# Mutating an antibody Fv against a DUF4430 domain-containing protein

The target is a DUF4430 domain-containing protein from Lactobacillaceae.

Target sequence: MFTIHRDISWRDNDTVFDVSKRYFQKNDIAYFSQPVNGYPYFNNISNLADSTGSRGWIYTVDCKQPTVPSSAVSVKGKSVVQWIYTAFAN

Starting Fv, with each chain numbered sequentially: VH: QVQLVQSGAEVKKPGASVKLSCKASGYTSTRYIIHWVRQAPGQSLEWLGWINMNNGDTQYSQKFQDRVTITRDTSARTSYMELSSLRSGDTAVYFCARDGFEEFEFGLAYWGKGTLVTVSS VL: DIQMTQSPDSLAVSLGERATINCKSSQSLYFNPFGKYLLAWYQQKPGQPPKVLIYWGSTRASGVPDRFSASGSGTDFTLTISSLQAADVAVYYCHQLLYDPQTFGQGTKVEIK

Structure prediction before any mutation:
């Protein structure tokens, strides 16, 4: 689990994906991303990969889980991003 | 309502290039993906590539990656697709399309009317 | 590349009868983060662009009549028209969006018998 707090580097045009990528880079956290339907998506963070029908990464913004890719959610007016490795409901 | 307005029909000779446009209107977000898809007469749909209108990233079908270039002008809300070294097999209707991402609908919910490109000597 | 194979290539069905179209992918289309299949169905009439009917494997798009339904899992997907109407004469395509290059089935032409 990662908790990412807004800092001075965040821009109004940043997405949740953008601020998360910078956080992972700044803190030497290994990650891999690939597009799904053209939207960048983290499929491996800290050597924990998505596993079909099992576990993967979800995210929250100000304690609410969006229903869209993190690359589509603006950080404008937001304070906290969380990434959680958890089981998916089928 | 979201609309995708495509440029007019083109007639080209083999060896030429074509550059098609696709202008989006009817919404305020730029956080969307434009896909380019073609359909030869009597054939199925064939995906050419996408462009992320927010950051400019592209992905091309390997079949076309030597000849296709997809670009954007974000201020005009327009995507362009250029296909070079045209041959008769490139005769097709070329569509642009985008998903219904705002409703979490990843299917291609919005399509342009298509642009006919005819390649003949 | 993911192959998308539809069956049948063409289908003639009497008005009011059920039409069933199958689509098979060469790999699973399950998108683990959302627990759904990244597969869509389109209807295309002559001279028109495709119109989305179904996304996420089984979710009907807004404005699509409930005689259209879809199901499937893994690699096997089905589009059903429960009571065929004249307006349903078209070519139908399945489309996988999980892997690039995105690929379409070859199409199934539906006609009135």
């Amino acid at each position: 689990m990662f908790t990412i707090h807004r800092d001075i580097s965040w821009r109004d045009n940043d997405t949740v994906f953008d601020v998360s990528k910078r956080y992972f880079q700044k803190n030497d956290i290994a990650y891999f991303s690939q597009p799904v339907n053209g939207y960048p998506y983290f499929n491996n963070i800290s050597n924990l990969a998505d596993s079909t029908g099992s576990r993967g990464w979800i995210y929250t913004v100000d304690c609410k889980q969006p229903t869209v890719p993190s690359s589509a959610v603006s950080v404008k007016g937001k304070s906290v991003v969380q990434w959680i490795y958890t089981a998916f409901a089928n | 309502q979201v609309q995708l307005v495509q440029s007019g029909a083109e007639v080209k000779k083999p060896g030429a290039s074509v550059k098609l446009s696709c202008k989006a209107s009817g919404y305020t977000s730029t956080r969307y993906i434009i896909h380019w898809v073609r359909q030869a007469p009597g054939q199925s749909l064939e995906w050419l590539g996408w462009i992320n209108m927010n950051n400019g990233d592209t992905q091309y079908s390997q079949k076309f990656q030597d000849r296709v270039t997809i670009t954007r002008d974000t201020s005009a809300r327009t995507s362009y697709m250029e296909l070079s070294s045209l041959r008769s097999g490139d005769t097709a209707v070329y569509f642009c399309a985008r998903d219904g991402f705002e409703e979490f609908e990843f299917g291609l919910a919005y399509w342009g009317k298509g642009t006919l490109v005819t390649v003949s000597s | 590349d993911i192959q998308m194979t539809q069956s049948p290539d063409s289908l003639a069905v009497s008005l009011g009868e059920r039409a069933t179209i199958n689509c098979k992918s060469s790999q699973s289309l399950y998108f683990n983060p959302f627990g759904k299949y990244l597969l869509a169905w389109y209807q295309q009439k002559p001279g028109q662009p495709p119109k989305v009917l179904i996304y996420w494997g089984s979710t009907r798009a807004s404005g699509v009549p409930d005689r259209f339904s879809a199901s499937g899992s893994g690699t096997d997907f089905t589009l059903t028209i429960s009571s065929l109407q004249a307006a349903d004469v078209a070519v139908y395509y399945c489309h996988q969006l999980l892997y690039d290059p995105q690929t379409f089935g070859q199409g199934t032409k539906v006609e009135i018998k």

Every binding outcome here, like every structure, comes from a prediction of the interface rather than a measurement.

1. Applied to the starting design, F to E at heavy position 101 and N to G at light position 32 favor predicted binding. Heavy 101 stops packing against target Y39 and A72, and heavy F104 takes over both contacts. Light G32 gives up hydrogen bonds to the backbone of target S51, G53 and R55, while heavy N52 gains one to the backbone of target G38. The loops may settle better overall, though neither mutation can be credited alone. This variant becomes the parent.

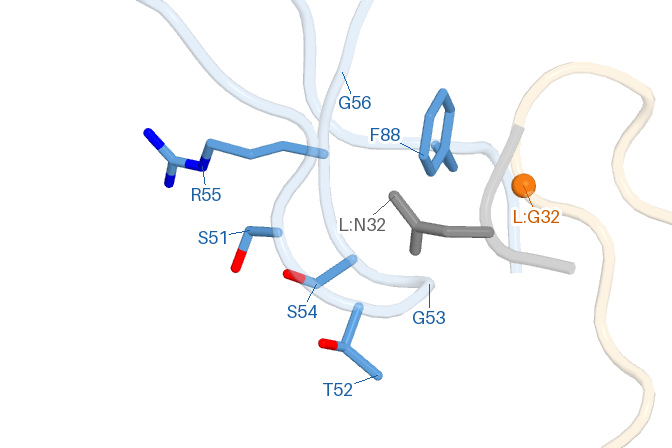
N to G at light 32 beside target S51 to G56 and F88, with the old side chain gray, the new residue orange and the target blue. Each close-up shows one of several predicted models, with close polar atoms joined by dashes; the text follows the consensus of the predictions, so the two can differ.

2. Given I to Y at heavy position 33 and E to S at heavy position 103, expected binding is greatly diminished. Like isoleucine, the tyrosine rests on target G38 and Y39, and both new residues add a hydrogen bond. However, heavy H35 and N52 lose theirs to target N37 and G38, perhaps because the larger ring displaces this target loop. The parent stays.

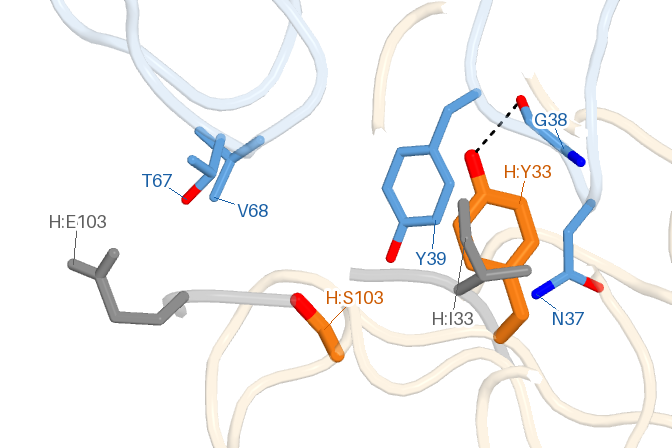
I to Y at heavy 33 and E to S at heavy 103, near target G38, Y39 and V68.

3. The variant with Y to M at heavy position 32, G to P at light position 32 and F to I at light position 34 falls far below the parent in modelled binding. Proline meets target F88, but its neighbor, light P33, loses that contact. Light I34 keeps target V68 and P69 without reaching Y41 or T67, and heavy M32 loses a faint contact with target Y39. Heavy R31 and N52 also lose hydrogen bonds. All three mutations are dropped.

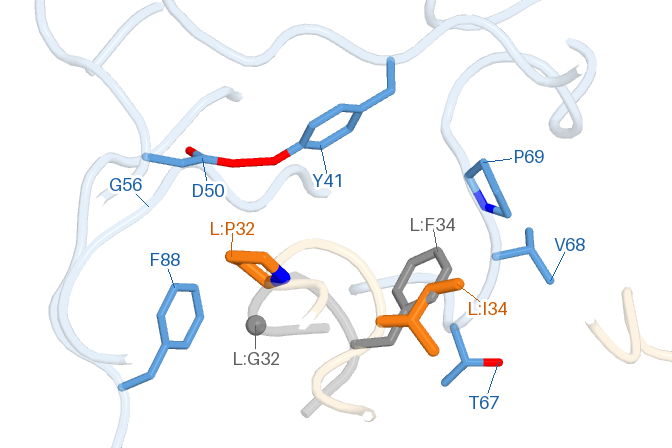
F to I at light 34 and G to P at light 32, near target Y41, V68, P69 and F88.

4. Following R to N at heavy position 31, F to Q at heavy position 106 and F to Y at light position 34, predicted affinity turns out higher. Heavy Q106 stays against target Y39 and hydrogen-bonds to target N37, a plausible pairing of two amides. Heavy 31 moves its hydrogen bond from the backbone of target N13 to that of S71. Light Y34 keeps a ring on target V68 and P69. The three pass together into the new parent.

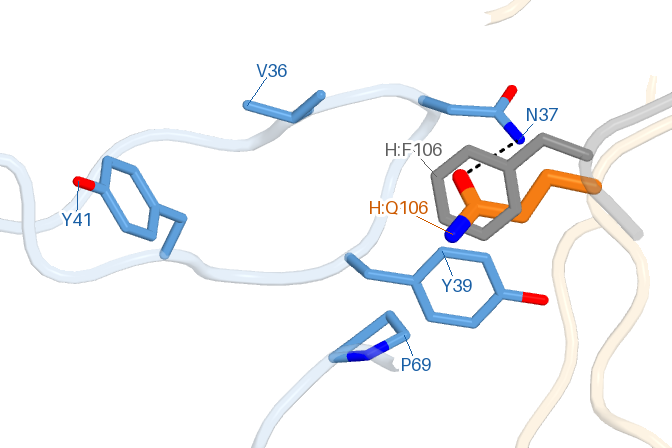
F to Q at heavy 106, near target N37, Y39 and P69.

5. Applied to the parent, W to L at heavy position 50, G to E at light position 32 and L to F at light position 98 disfavor computed binding. Heavy L50 reaches target G38 but leaves target P35 to heavy Q59. Light E32 hydrogen-bonds to target T52 and G53, while light P33 leaves target F88 and light F98 finds no stable partner. The added bonds apparently fail to offset the other changes, and the parent is kept.

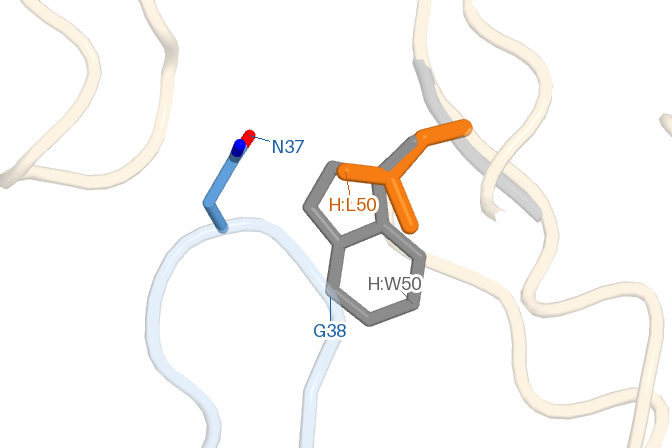
W to L at heavy 50 near target N37 and G38, with the parent overlaid on the new pose.

6. With W to Q at heavy position 50 and G to Y at light position 32, binding is expected to be much weaker. Glutamine only grazes target N37 and G38, where tryptophan covers P35 and G38. Light Y32 takes the place of light P33 against target F88, and heavy F104 parts from target Y39. Thinner packing may explain the drop. Neither mutation is retained.

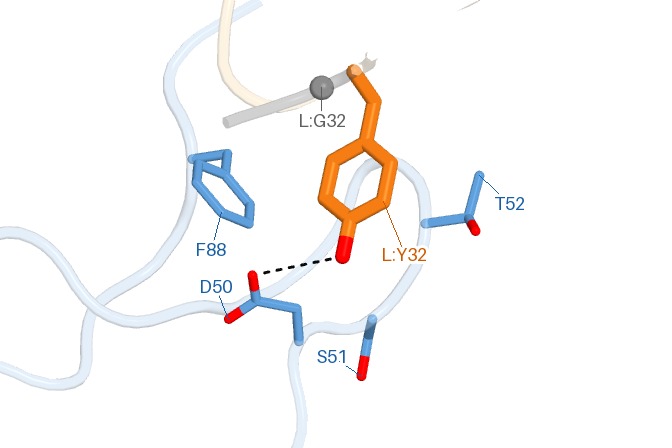
G to Y at light 32 near target T52 and F88, with the parent overlaid on the new pose.

7. The variant with Y to N at light position 34 and L to D at light position 38 is predicted to underperform the parent by a wide margin. Light 34 trades the nonpolar target pair V68 and P69 for T67, and light D38 puts a charge near target V36. Heavy F104 also loses target A72. Polar side chains probably suit this hydrophobic surface poorly, and the variant is discarded.

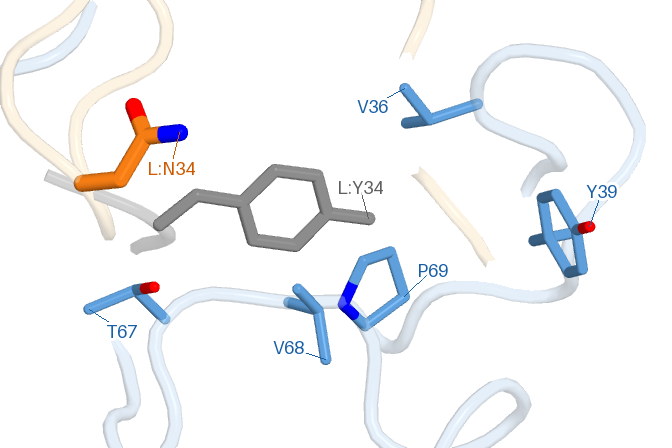
Y to N at light 34, near target T67, V68 and P69.

8. After I to E at heavy position 33 and G to L at light position 32, computed affinity is far lower. The parent's heavy I33 lies against target G38 and Y39, where burying a charge could be costly. The variant cannot be placed reliably on the target, so there are no new contacts to test that idea. The parent stands.

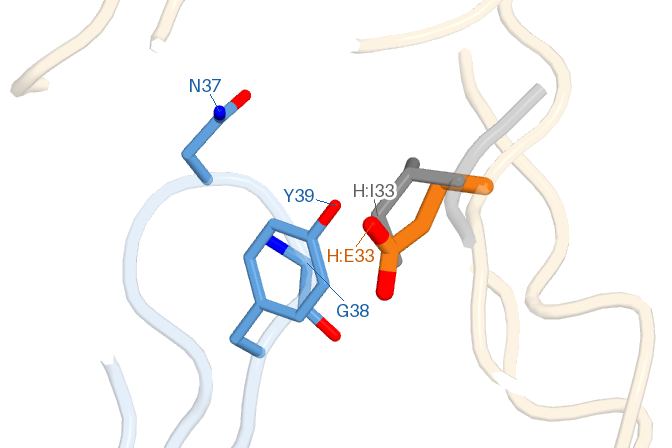
I to E at heavy 33 near target N37, G38 and Y39, with the variant overlaid on the parent's pose.

9. Introducing F to E at heavy position 104 and Q to F at heavy position 106 works against predicted binding. Heavy F104 spans target Y39, V68 and A72, whereas glutamate merely brushes T67. The restored heavy F106 packs broadly but lacks glutamine's hydrogen bond to target N37. A ring at 106 seems not to make up for these losses, so the parent is unchanged.

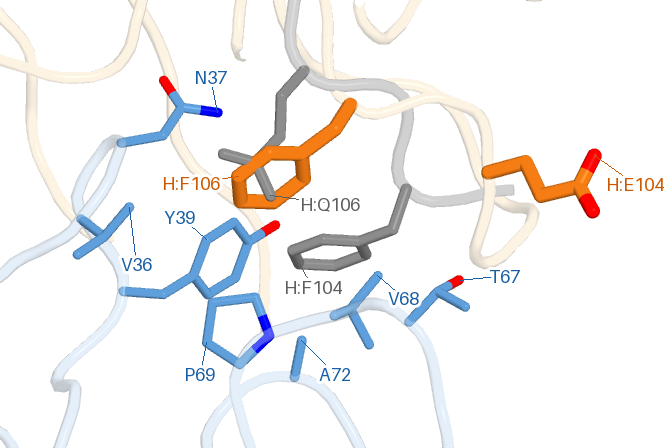
Q to F at heavy 106 and F to E at heavy 104, near target N37, Y39, V68 and A72.

10. Given F to Y at light position 31 and L to I at light position 98, expected binding is essentially unaltered. Light Y31 keeps target V36 but loses Y41, and light 98 only skims target V36 in either form. These conservative mutations appear tolerated but are not carried forward.

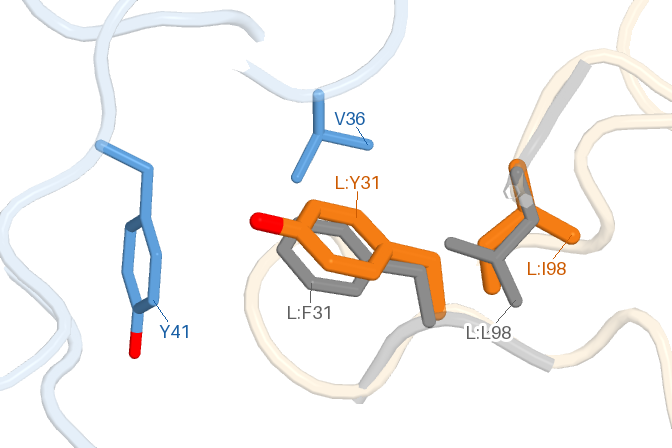
F to Y at light 31 and L to I at light 98, near target V36 and Y41.

11. The variant with Y to I at heavy position 32 and W to T at heavy position 50 parallels the parent in modelled binding. Heavy 32 loses its faint contact with target Y39, and heavy T50 hardly reaches target G38, although heavy Q59 picks up target P35. Heavy H35, N52 and Q106 all lose hydrogen bonds. The contacts do not explain why this costs so little. The parent stays.

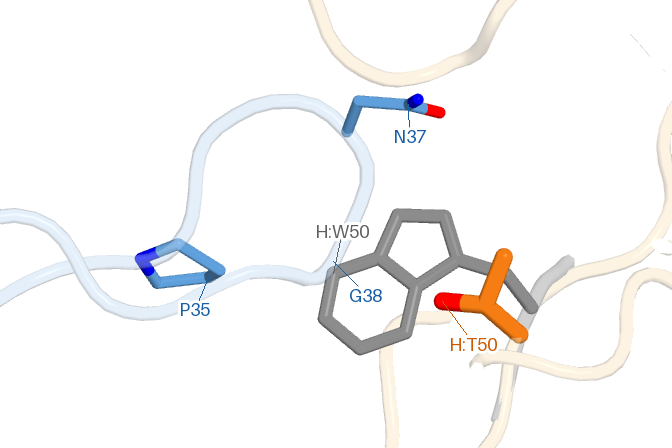
W to T at heavy 50, near target P35, N37 and G38.

12. Following I to L at heavy position 33 and G to D at light position 32, predicted affinity turns out much lower. Leucine still meets target G38 and Y39, and aspartate reaches target T52. Yet heavy H35, W50 and N52 lose their respective contacts with target N37, P35 and G38, suggesting that one or both mutations shift the fit. Both are dropped.

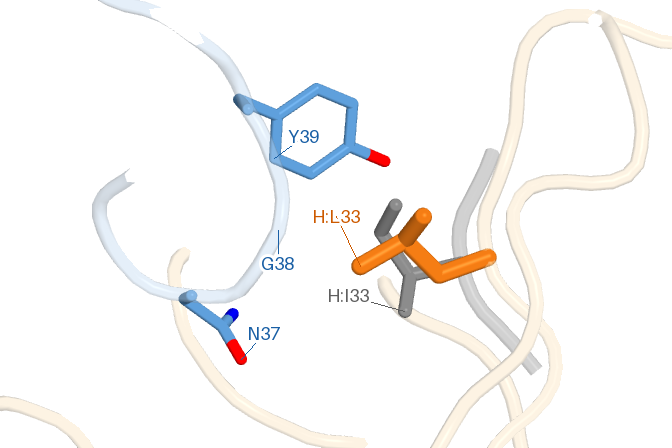
I to L at heavy 33 near target N37, G38 and Y39, with the parent overlaid on the new pose.

13. Applied to the parent, N to D at heavy position 52 and F to I at light position 31 disfavor modelled binding. Aspartate lacks asparagine's side-chain donor, which may be why the hydrogen bond to the target G38 backbone disappears. Light I31 only grazes target Y41, where the ring covers V36 and Y41. Heavy N31 and I33 also lose target S71 and Y39, respectively. The parent is kept.

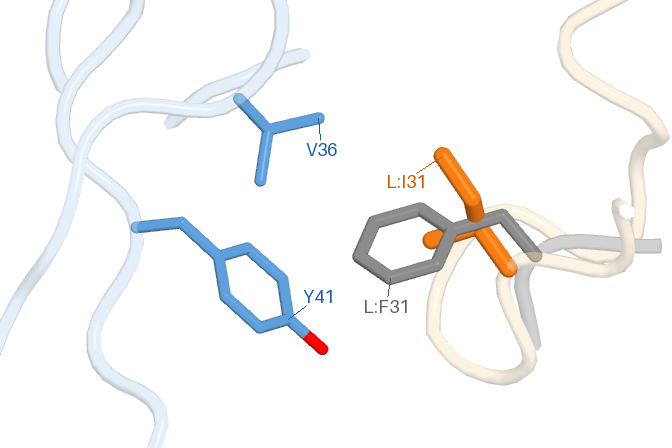
F to I at light 31, near target V36 and Y41.

14. With E to A at heavy position 103 and L to T at light position 97, binding is expected to stay about the same. Heavy E103 has only a marginal contact with target V68 to lose, and light T97 sits against target N37 as leucine does. Heavy H35 loses its bond to target N37 without evident net cost. Neither mutation is adopted.

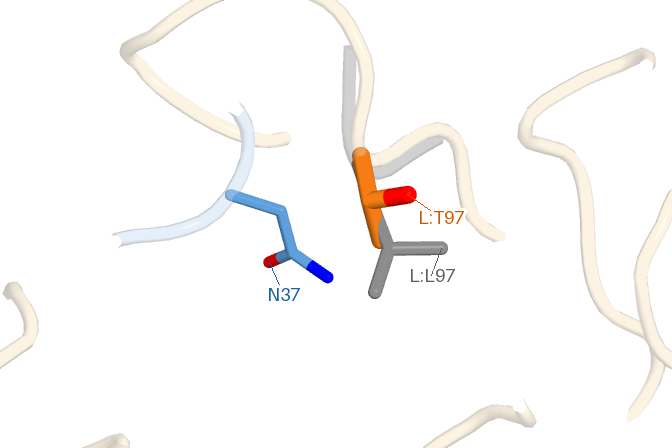
L to T at light 97, beside target N37.

15. The variant with I to L at heavy position 33, Q to L at heavy position 106 and Y to W at light position 34 underperforms the parent in computed binding. Both leucines preserve the existing packing, and tryptophan adds target V36. However, target N37 loses its hydrogen bonds to heavy 106 and H35. The extra nonpolar contact seems insufficient compensation, and the variant is set aside.

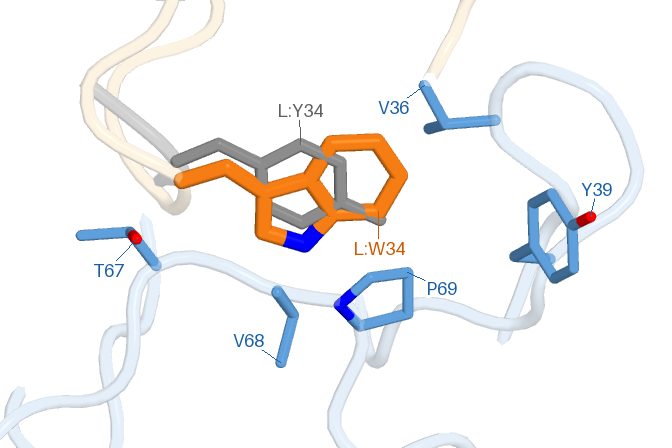
Y to W at light 34, near target V36, V68 and P69.

16. After G to F at light position 32 and L to I at light position 38, predicted affinity is lower. The new ring lies against target T52, G53 and F88, where glycine only brushes F88. Meanwhile light I38 loses a slight contact with target V36, and light Y34 loses target V68. Added bulk may push the rest of this light-chain loop out of place. The parent stands.

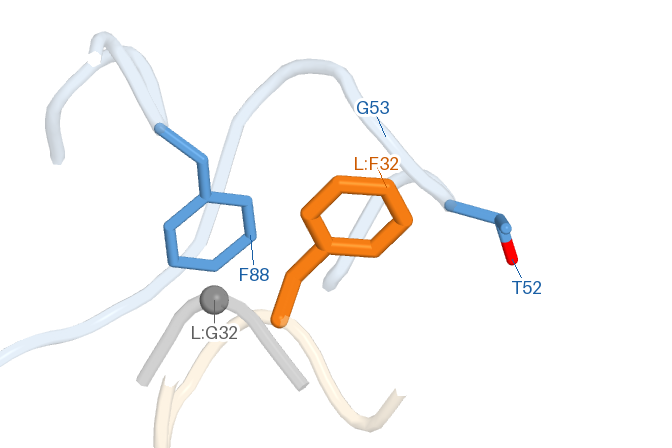
G to F at light 32, near target T52, G53 and F88.

17. Applied to the parent, N to R at heavy position 31 and Y to N at light position 37 favor predicted binding. The restored arginine rests on target T15, replacing asparagine's bond to the target S71 backbone. Light 37 has no lasting target contact in either form, and heavy Q106 loses its bond to target N37. The contacts leave the gain unexplained. Both mutations are kept.

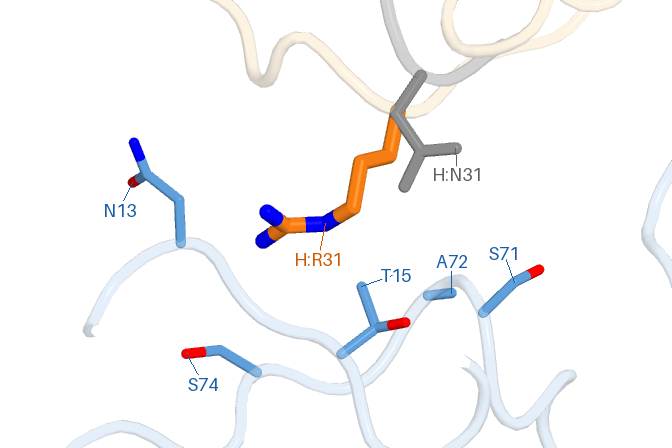
N to R at heavy 31, near target N13, T15 and S71.

The round 17 variant is the best overall, with predicted binding far better than that of the starting design. It carries F to E at heavy 101, F to Q at heavy 106, N to G at light 32, F to Y at light 34 and Y to N at light 37.

Final design: VH: QVQLVQSGAEVKKPGASVKLSCKASGYTSTRYIIHWVRQAPGQSLEWLGWINMNNGDTQYSQKFQDRVTITRDTSARTSYMELSSLRSGDTAVYFCARDGEEEFEQGLAYWGKGTLVTVSS VL: DIQMTQSPDSLAVSLGERATINCKSSQSLYFGPYGKNLLAWYQQKPGQPPKVLIYWGSTRASGVPDRFSASGSGTDFTLTISSLQAADVAVYYCHQLLYDPQTFGQGTKVEIK

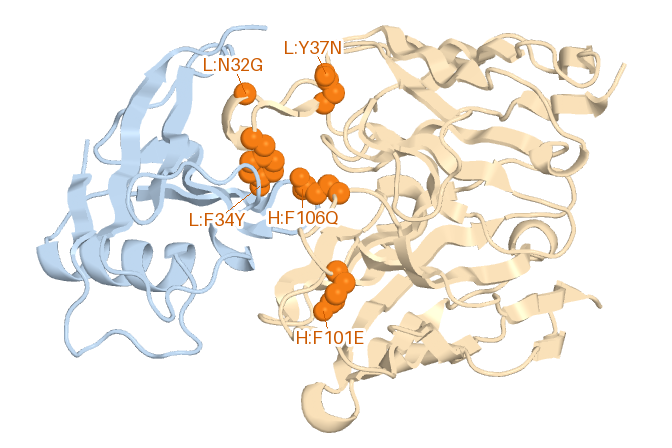
The whole final complex, with the target pale blue, the binder pale orange and side chains that differ from the start as orange spheres.

The predictions favor a binder that surrounds the target stretch from P35 to Y41. Polar side chains supply the hydrogen bonds: heavy H35, heavy D99 and light Q102 to target N37, heavy D99 to target Y39, and heavy N52 to the target G38 backbone. Isoleucine at heavy 33 covers target G38 and Y39. Aromatic rings suit the nearby nonpolar surface, with heavy F104 on target Y39 and A72, light F31 on target V36 and Y41, and light Y34 on target V68 and P69. Light P33 meets target Y41 and F88, preferably with glycine at light 32. Glutamine is the favored choice at heavy 106, even though its hydrogen bond does not persist.

The predictions argue against replacing heavy I33 or light G32, or removing the rings at heavy 104, light 31 and light 34. Every variant that does so fares worse, although each carries other mutations that may share the blame. Heavy W50 and light L97 appear more negotiable, since each gives way to threonine in a neutral variant. Above all, the predictions discourage adding a local contact at the expense of the neighboring residues' fit.